A binder for this site on a diguanylate cyclase from Alphaproteobacteria has to satisfy a chemically mixed surface. Acidic side chains cluster on one side, arginines on the other, and between them lie nonpolar residues and a short strand with backbone groups open to hydrogen bonding. The candidate is a helical minibinder of 85 residues. Its structures and binding outcomes are all predictions, with no affinity measurements behind them.

Target sequence: MTRRTDTPAKPEAQDQGAREALSRLTDENALLRAALAEARARLGEAEESGGQDALTALQDPRRFRGELERVVSQAARHGTPAALISVDLQDLKAINEGHGRIAGDAALRQVARLLKSLIRASDVAARNGGGAFSLLLDHLDADSALDTAERIARCIAAHPLDIGHAMVKLQVTVSVATIMPGDSVEEVLRRAARNRERVKEF

Starting binder: MVKRLKRLFLLIVLNFAPDEEERERLFKKYMKRMKKAEDEEDIEKMAEVIKEVAKELERKRPSAAPDLEEIVERMEEEVEEEEEE

Folding the sequences together gives this model.
């Protein structure tokens, strides 16, 4: 025996209408959640197949490595020089701590935008995580790579980040790793990592 | 010009030294002179260090001589132009 006979004096039509409304909203909620999950999955697939960093839309490290393999192979076949330029945003941690993560993200997006404006369409720009960026410049001798590194440093310094209540100065450390015929991808990556660390010591 | 010459010194040593031993030797030999010249903003002294480093690398790596000679020549032209202005 159940006690529900004592409660049916309450309007059952109101309970039935509420149950029907809840059922409809539950069904609509499930449909919307499925559609959202599908849209997110399609977006994730597009981002992974594109090989792009989610914050800056620059290439991610995996796609950058594929481009580097191509450039190294072409240097070996044609004897043409190239360069890998490493760019590190100074004091990203301080920006985050002093002005919040939104400001730090805006700084990263601005560096990425400025880097894209300073290279040719055929050149590659990637974000390696944090404030670390890489540029791959094909058909470029060491002196031209130096010119580019200087333009990068000047351009970024000339464009402080506007966060409304303050202008935040941005500075980068820039290093050059040459790519010569006969280099392997691993030799170039080791050279770039070493040069990047060594430049920070000055 | 000071920053450009500092970057040029680093580019030459880091990319043209034939191995890690020579790279470290060159840094030990020239680092203090380069930093002192940088602090004094003495572009002629900085250029002199760069020329000496390039000459050492040309002897140890003759295949790099054409590239290093071109780099040094462009540097000397830039330093001369800066002094005229």
């Amino acid at each position: 025996m159940t006690r529900r006979t004592d409660t049916p004096a309450k309007p059952e039509a109101q309970d039935q209408g509420a149950r029907e409304a809840l059922s409809r909203l539950t069904d609509e909620n499930a449909l919307l959640r499925a559609a959202l999950a599908e849209a997110r999955a399609r977006l994730g697939e597009a981002e992974e197949s594109g090989g792009q960093d989610a914050l800056t839309a620059l290439q991610d490290p995996r796609r950058f490595r594929g481009e580097l393999e191509r450039v190294v192979s072409q240097a070996a076949r044609h004897g043409t020089p190239a360069a890998l330029i490493s760019v590190d945003l100074q004091d990203l941690k301080a920006i985050n701590e002093g002005h919040g993560r939104i400001a730090g993200d805006a700084a990263l997006r601005q560096v990425a935008r400025l880097l894209k404006s300073l290279i040719r369409a055929s050149d590659v720009a990637a974000r390696n995580g944090g404030g670390a960026f890489s540029l791959l410049l094909d058909h470029l001798d060491a002196d031209s790579a130096l010119d580019t590194a200087e333009r990068i440093a000047r351009c970024i310094a000339a464009h402080p980040l506007d966060i409304g209540h303050a202008m935040v100065k941005l500075q980068v450390t820039v290093s050059v790793a040459t790519i010569m015929p006969g280099d392997s991808v691993e030799e170039v990556l080791r050279r770039a990592a070493r040069n990047r660390e060594r430049v920070k010591e000055f | 010009m000071v920053k450009r010459l500092k970057r040029l010194f680093l580019l030459i040593v880091l990319n043209f030294a034939p191995d890690e031993e020579e790279r470290e030797r060159l840094f030990k030999k020239y680092m203090k002179r380069m930093k002192k010249a940088e602090d004094e903003e003495d572009i002629e002294k900085m250029a002199e260090v760069i020329k000496e480093v390039a000459k050492e690398l040309e002897r140890k790596r003759p295949s790099a001589a054409p590239d290093l000679e071109e780099i040094v020549e462009r540097m000397e032209e830039e330093v001369e132009e800066e002094e005229e202005e």

The binder's first helix runs across the site. Its R4 pairs with the target's acidic D143, D147 and E150, while R7 and L8 rest against target L146. Binder L11 lies among A142, L146 and V176, and N15 hydrogen bonds to the strand at V176 and T178, as well as to N195. Further along, L14 lies against the target helix bearing R194, N195 and R198, and K6 and L10 meet F202.

The binder's second helix adds a salt bridge from E24 to target R198, and brings F27 and M31 up to F202. Its fourth helix places E70 and R74 near target D141 and D143. Each variant is compared with the baseline, meaning the best design up to that point, and replacements always refer to binder residues.

The interaction made by the variant with L14F and M31Y is predicted to lose a great deal of strength against the baseline. Before the change, L14 nestles against target N195 and R198, with its backbone hydrogen bonded to R194, and M31 touches F202. Afterwards the binder has no reliable placement on the target, so new contacts cannot be described. Both replacements put rigid aromatic rings where aliphatic chains were, and crowding is a plausible cause, but either or both could be responsible. Neither is kept.

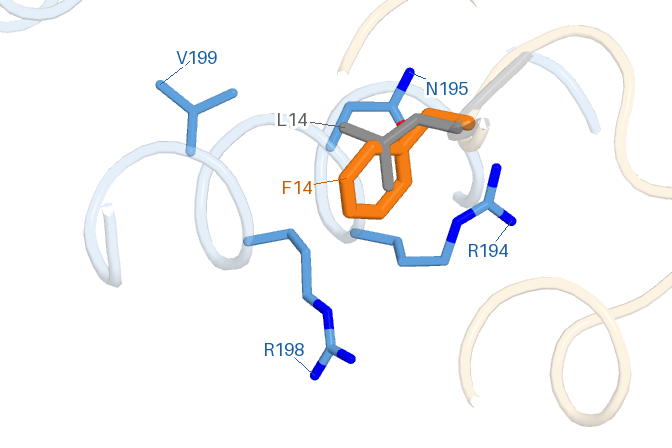
L14F, laid onto the earlier design's pose, is shown beside target R194, N195, R198 and V199, with the old side chain gray, the new one orange and target residues blue. Throughout, dashed lines are the polar contacts of just the one model drawn; the description keeps to bonds found in a majority of the models.

Within the binder, the F9L change leaves the predicted affinity for the target about where it was. F9, on the first helix, only grazes target F202, and the smaller leucine makes no lasting contact. Elsewhere, binder F16 picks up target A142, while R4 and R74 lose close packing with E150 and D143, respectively. The ring at position 9 seems too peripheral to matter much here. The baseline retains F9.

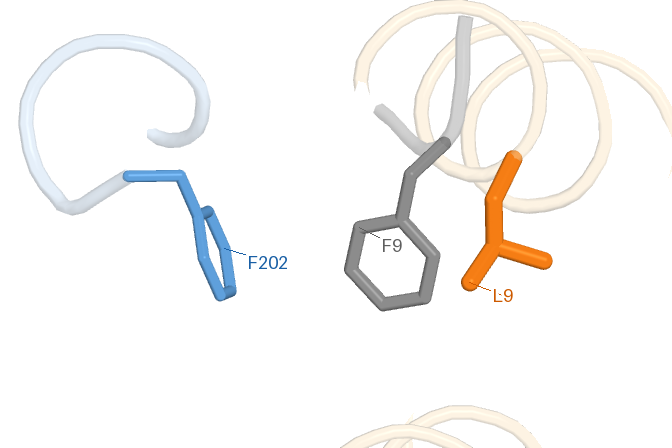
F9L is shown with target F202.

Introduce E22V and the prediction is an improvement in binding. Position 22 is on the second helix, and neither glutamate nor valine holds a contact with the target. The only contact gained is between binder F9 and target F202, which does little to explain the result. Removing a charge from the acidic run at the start of this helix might alter how the binder settles, but that is conjecture. E22V enters the baseline.

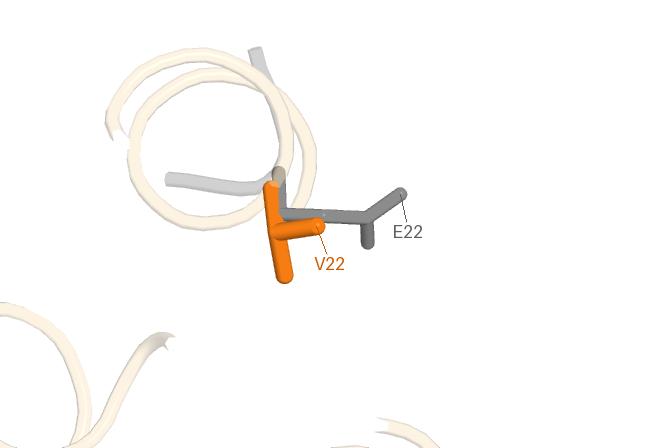
E22V is shown with no target residue near enough to be drawn.

With E70R installed, the design is expected to prove a superior binder. E70 on the fourth helix has no stable target contact in the baseline, and in the starting model it sits near the like charge of target D141. Arginine lies against D141 and forms salt bridges with both D141 and D143. The likely benefit is that a long, positive side chain now faces a pair of carboxylates where a negative one had nothing to offer.

Other contacts shift too. Binder R7 gains a salt bridge to E150, I71 meets D143 and K6 hydrogen bonds to the F202 backbone, while R4 loses packing with L146 and R74 with D143. E70R is carried forward alongside E22V.

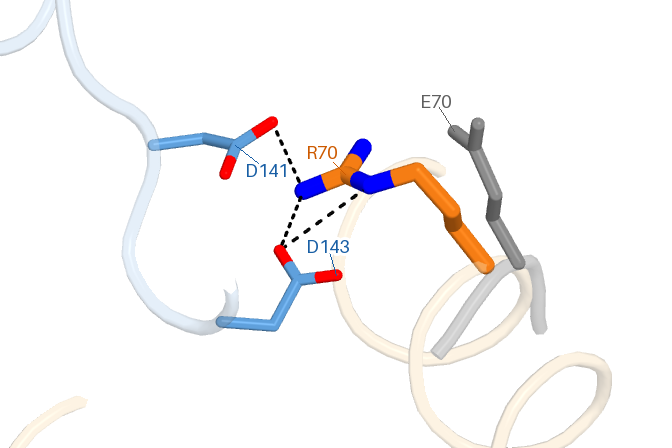
E70R is shown with target D141 and D143.

The L11Y variant makes an interaction that is modelled as far weaker than the baseline's. L11 occupies the nonpolar patch formed by target A142, L146 and V176. Tyrosine still touches L146 and V176, extends to T178 and hydrogen bonds to the A142 backbone, but binder R70 stops resting against D141. A new hydrogen bond is therefore no guarantee of a better prediction. The long ring with its polar tip probably fits this patch less well than leucine and disturbs the seating of nearby residues. L11 stays.

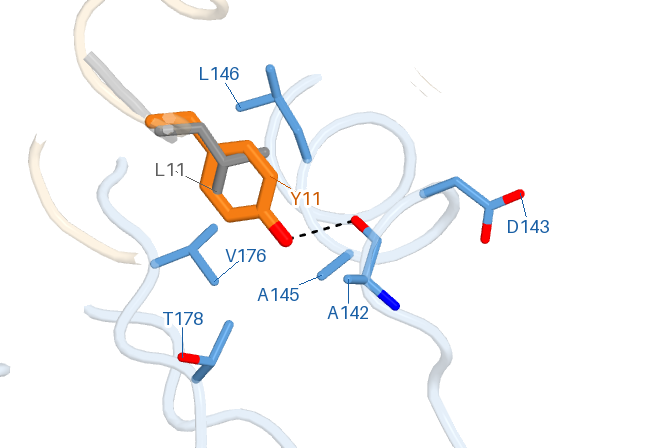
L11Y is shown with target A142, D143, A145, L146, V176 and T178.

The N15Q change sharply decreases the binder's computed affinity for the target. The amide of N15 hydrogen bonds to the backbone of target V176 and T178 and also to N195. Glutamine touches A142 and T178 and forms a hydrogen bond to T178, but the bonds to the strand backbone and N195 are gone. Binder L14 also loses its backbone bond to R194, and R70 lets go of D141.

Both side chains end in the same amide, so reach is the likely issue. Backbone partners cannot move much, and an extra methylene appears to put the amide out of register with them. The baseline keeps N15.

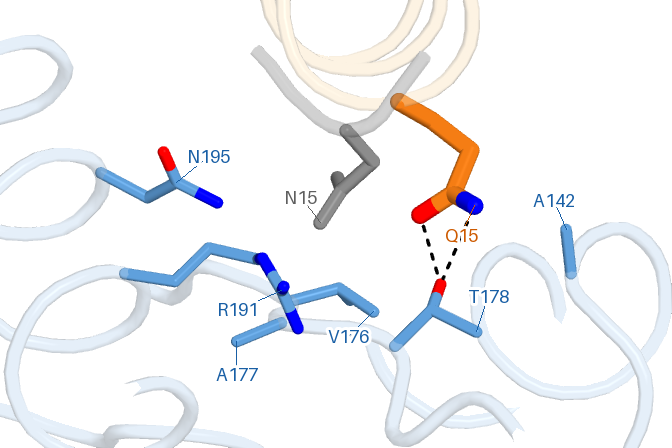
N15Q is shown with target A142, V176, A177, T178, R191 and N195.

Introducing L8I brings no appreciable shift in predicted binding. L8 lies against target L146, whereas isoleucine, which branches closer to the backbone, only brushes it. Since loosening this contact costs so little, position 8 looks like a minor contributor at the rim of the nonpolar patch. The baseline is unchanged.

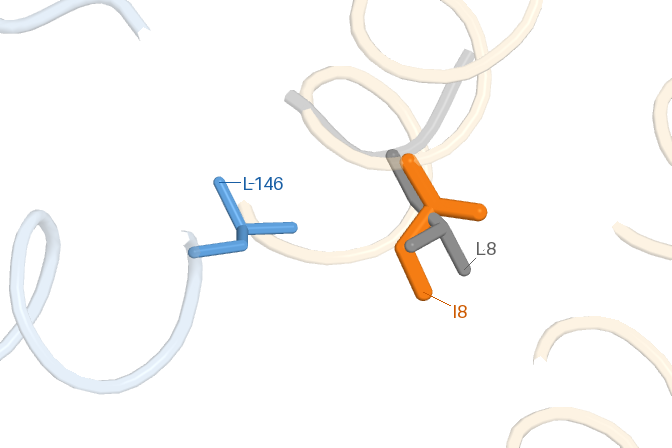
L8I is shown with target L146.

With R4E and L11A installed, the design is predicted to be a much inferior binder. R4 forms salt bridges with target D147 and E150. Glutamate in its place finds a salt bridge to R154, but sits against the like charge of E150. Alanine at position 11 keeps contact with L146 and no longer reaches A142 or V176.

Around them, binder R7 and L8 come away from L146 and R7 loses packing with E150. R70 and I71 gain contact with D143 and L146, respectively, and D67 approaches the like-charged D141. Charge repulsion and an underfilled nonpolar patch are both reasonable explanations, and this variant cannot separate them. Both replacements are dropped.

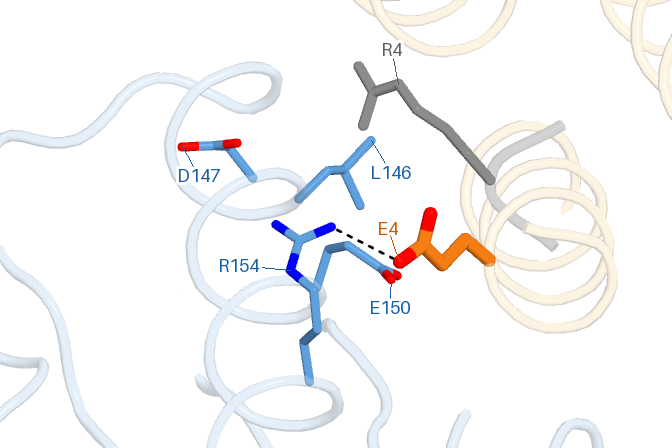
R4E is shown with target L146, D147, E150 and R154.

The interaction made by the M31F variant roughly keeps the strength of the baseline in the model. Methionine and phenylalanine both lie against target F202, so this second-helix position evidently has room for a ring without profiting from it. That casts some suspicion on L14F in the earlier pairing with M31Y, although tyrosine carries a hydroxyl that phenylalanine does not test. M31 remains.

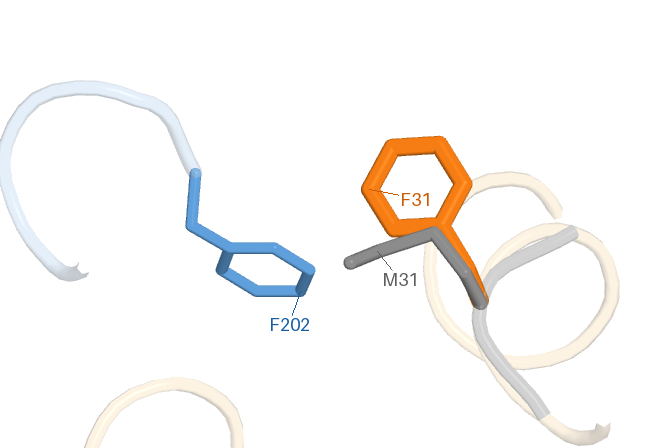
M31F is shown with target F202.

Within the binder, L11F and E24R together greatly decrease the expected affinity for the target. Phenylalanine keeps the leucine's contacts with target A142, L146 and V176 and adds T178. At position 24, the salt bridge to target R198 disappears and arginine finds no steady partner. Binder R7 also loses L146, and R70 loses its packing with D141 and its salt bridge to D143.

The disturbance at R70 recalls L11Y and would fit a ring at position 11 being too bulky. However, the lost salt bridge at position 24 could also account for the decline, so neither replacement can be singled out. The baseline takes neither.

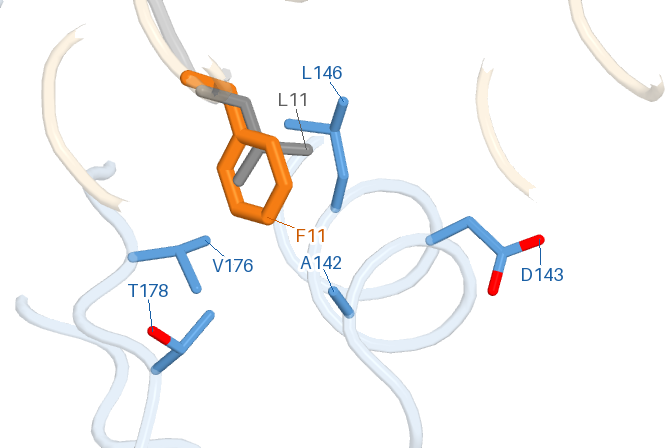
L11F is shown with target A142, D143, L146, V176 and T178.

Introduce R4I with L14Y and the result is a steep decline in predicted binding. In the baseline, R4 pairs with target D147 and E150, and L14 fits against N195 and R198. The variant cannot be placed on the target with any confidence. Isoleucine has no charge to offer the acids, and tyrosine may be too large for the space beside the target helix. Both variants with a ring at position 14 lose a dependable pose, which is suggestive, but each carries another replacement. R4 and L14 are retained.

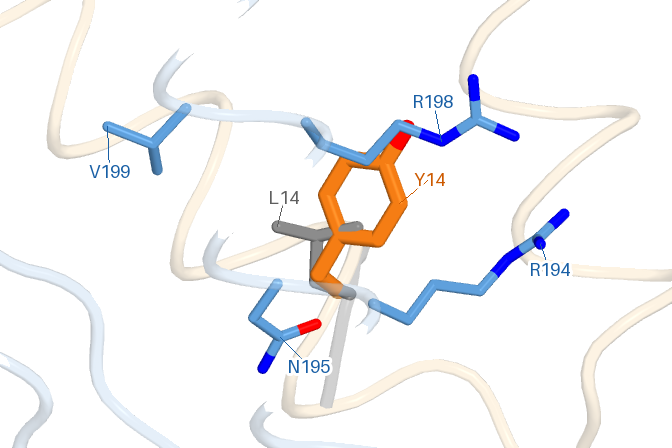
L14Y is shown with target R194, N195, R198 and V199.

With R7N and L8I installed, the design comes out as a superior binder in the prediction. R7 lies along target L146 and E150 and forms a salt bridge with E150. The shorter, neutral asparagine still touches L146 and hydrogen bonds to E150 instead. I8 again makes only glancing contact with L146, and binder R4 loses its packing against E150 while keeping the salt bridge.

L8I alone made little difference on this same baseline, which points to R7N or to the two acting together. A compact amide may suit this spot better than a second long arginine next to R4, though the contacts do not establish why. Both replacements join the baseline.

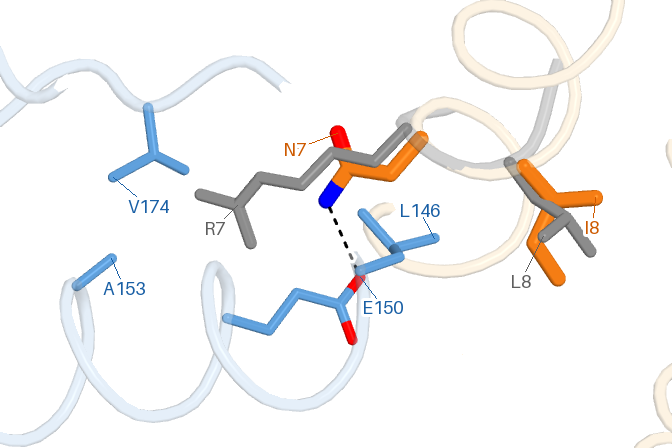
R7N and L8I are shown with target L146, E150, A153 and V174.

The interaction made by the I71F variant is computed to lose strength against the baseline. I71 on the fourth helix touches target D143, and phenylalanine spreads further, to A142 and L146. At the same time, binder L11 loses A142, and R70 loses its packing with D141 and its salt bridge to D143. The ring seems to win its contacts at the expense of neighbors that were already well placed. I71 stays.

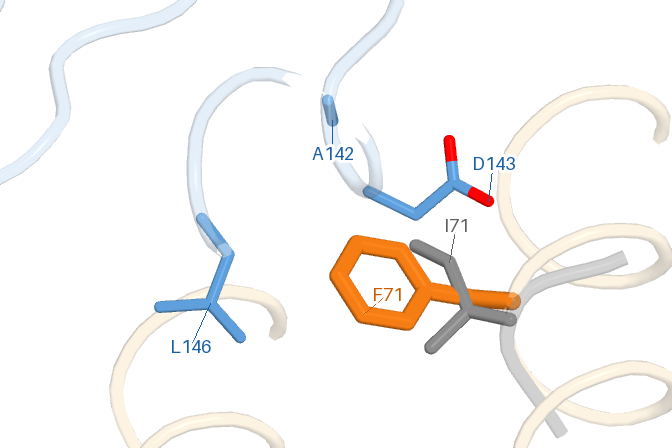
I71F is shown with target A142, D143 and L146.

The F27Y change does not noticeably alter the binder's predicted affinity for the target. In the baseline, F27 rests against target R198, and tyrosine does the same while also reaching F202. Binder E20 gains packing and a salt bridge with R194, and R23 hydrogen bonds to N195. In exchange, R23 loses its packing with R194 and L14 its backbone bond to that residue. These gains and losses may simply cancel. F27 is left in place.

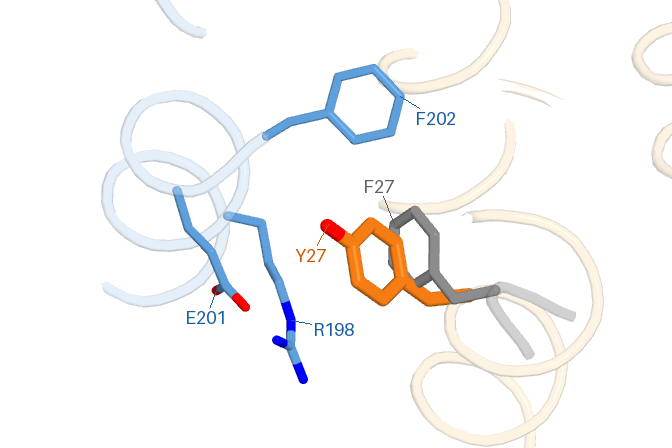
F27Y is shown with target R198, E201 and F202.

Introducing K35L gives essentially no shift in modelled binding. Neither lysine nor leucine at this second-helix position holds a contact with the target, and the loss of contact between binder F16 and target M180 has no evident cost. Trading a charge for a nonpolar side chain away from the interface is thus no general recipe, despite E22V. The baseline keeps K35.

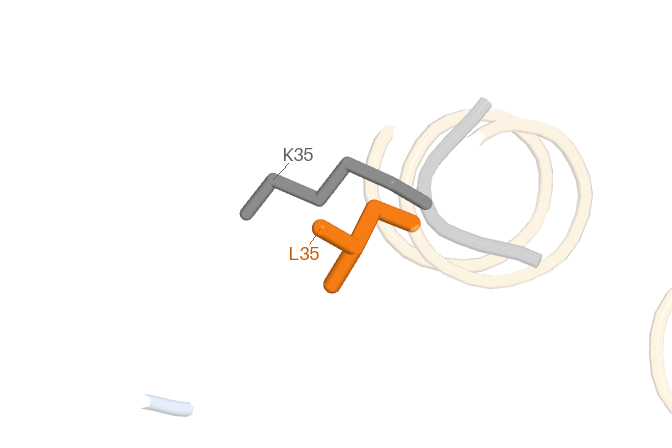
K35L is shown with no target residue near enough to be drawn.

The best design overall combines R7N, L8I, E22V and E70R. It is predicted to bind far better than the starting design, and its interface is modelled with confidence.

Final binder: MVKRLKNIFLLIVLNFAPDEEVRERLFKKYMKRMKKAEDEEDIEKMAEVIKEVAKELERKRPSAAPDLERIVERMEEEVEEEEEE

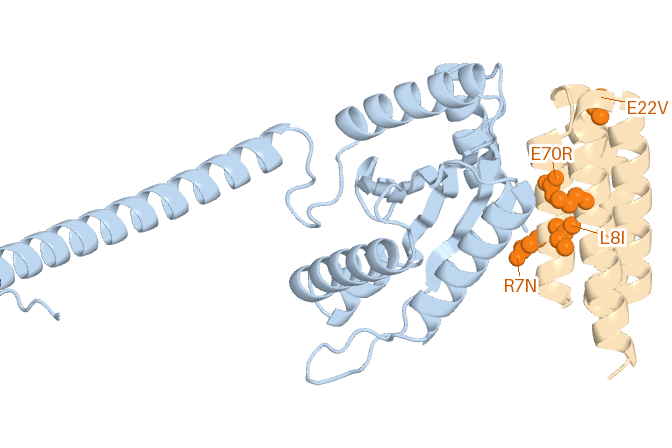
The whole final complex is shown with the target pale blue, the binder pale orange and the side chains that differ from the start as orange spheres.

For this target, the predictions favor a first helix with closely fitted side chains at the center of the site. Binder position 11 does best with leucine against target A142, L146 and V176, and position 15 with asparagine, whose short amide reaches the strand backbone at V176 and T178. Leucine at position 14, beside N195 and R198, is the safer choice, although it is only ever replaced along with another residue.

Around that center, the predictions favor complementary polar groups. The clearest case is arginine at binder position 70, facing target D141 and D143. The best design also keeps R4 and R74 against the acidic helix and E24 opposite target R198, though their separate contributions are untested. Asparagine at position 7, alongside isoleucine at 8, serves E150 with a hydrogen bond. Binder positions 8, 9, 27 and 31 tolerate the conservative replacements tried, and valine at 22 is favored for reasons the contacts leave unclear.

The predictions argue against lengthening the amide at position 15, placing tyrosine at 11 or phenylalanine at 71, and, less certainly, against other size changes at 11, rings at 14 and charge reversals at 4 or 24. On this surface, an added contact is worth little if it unseats the hydrogen bonds and salt bridges around it.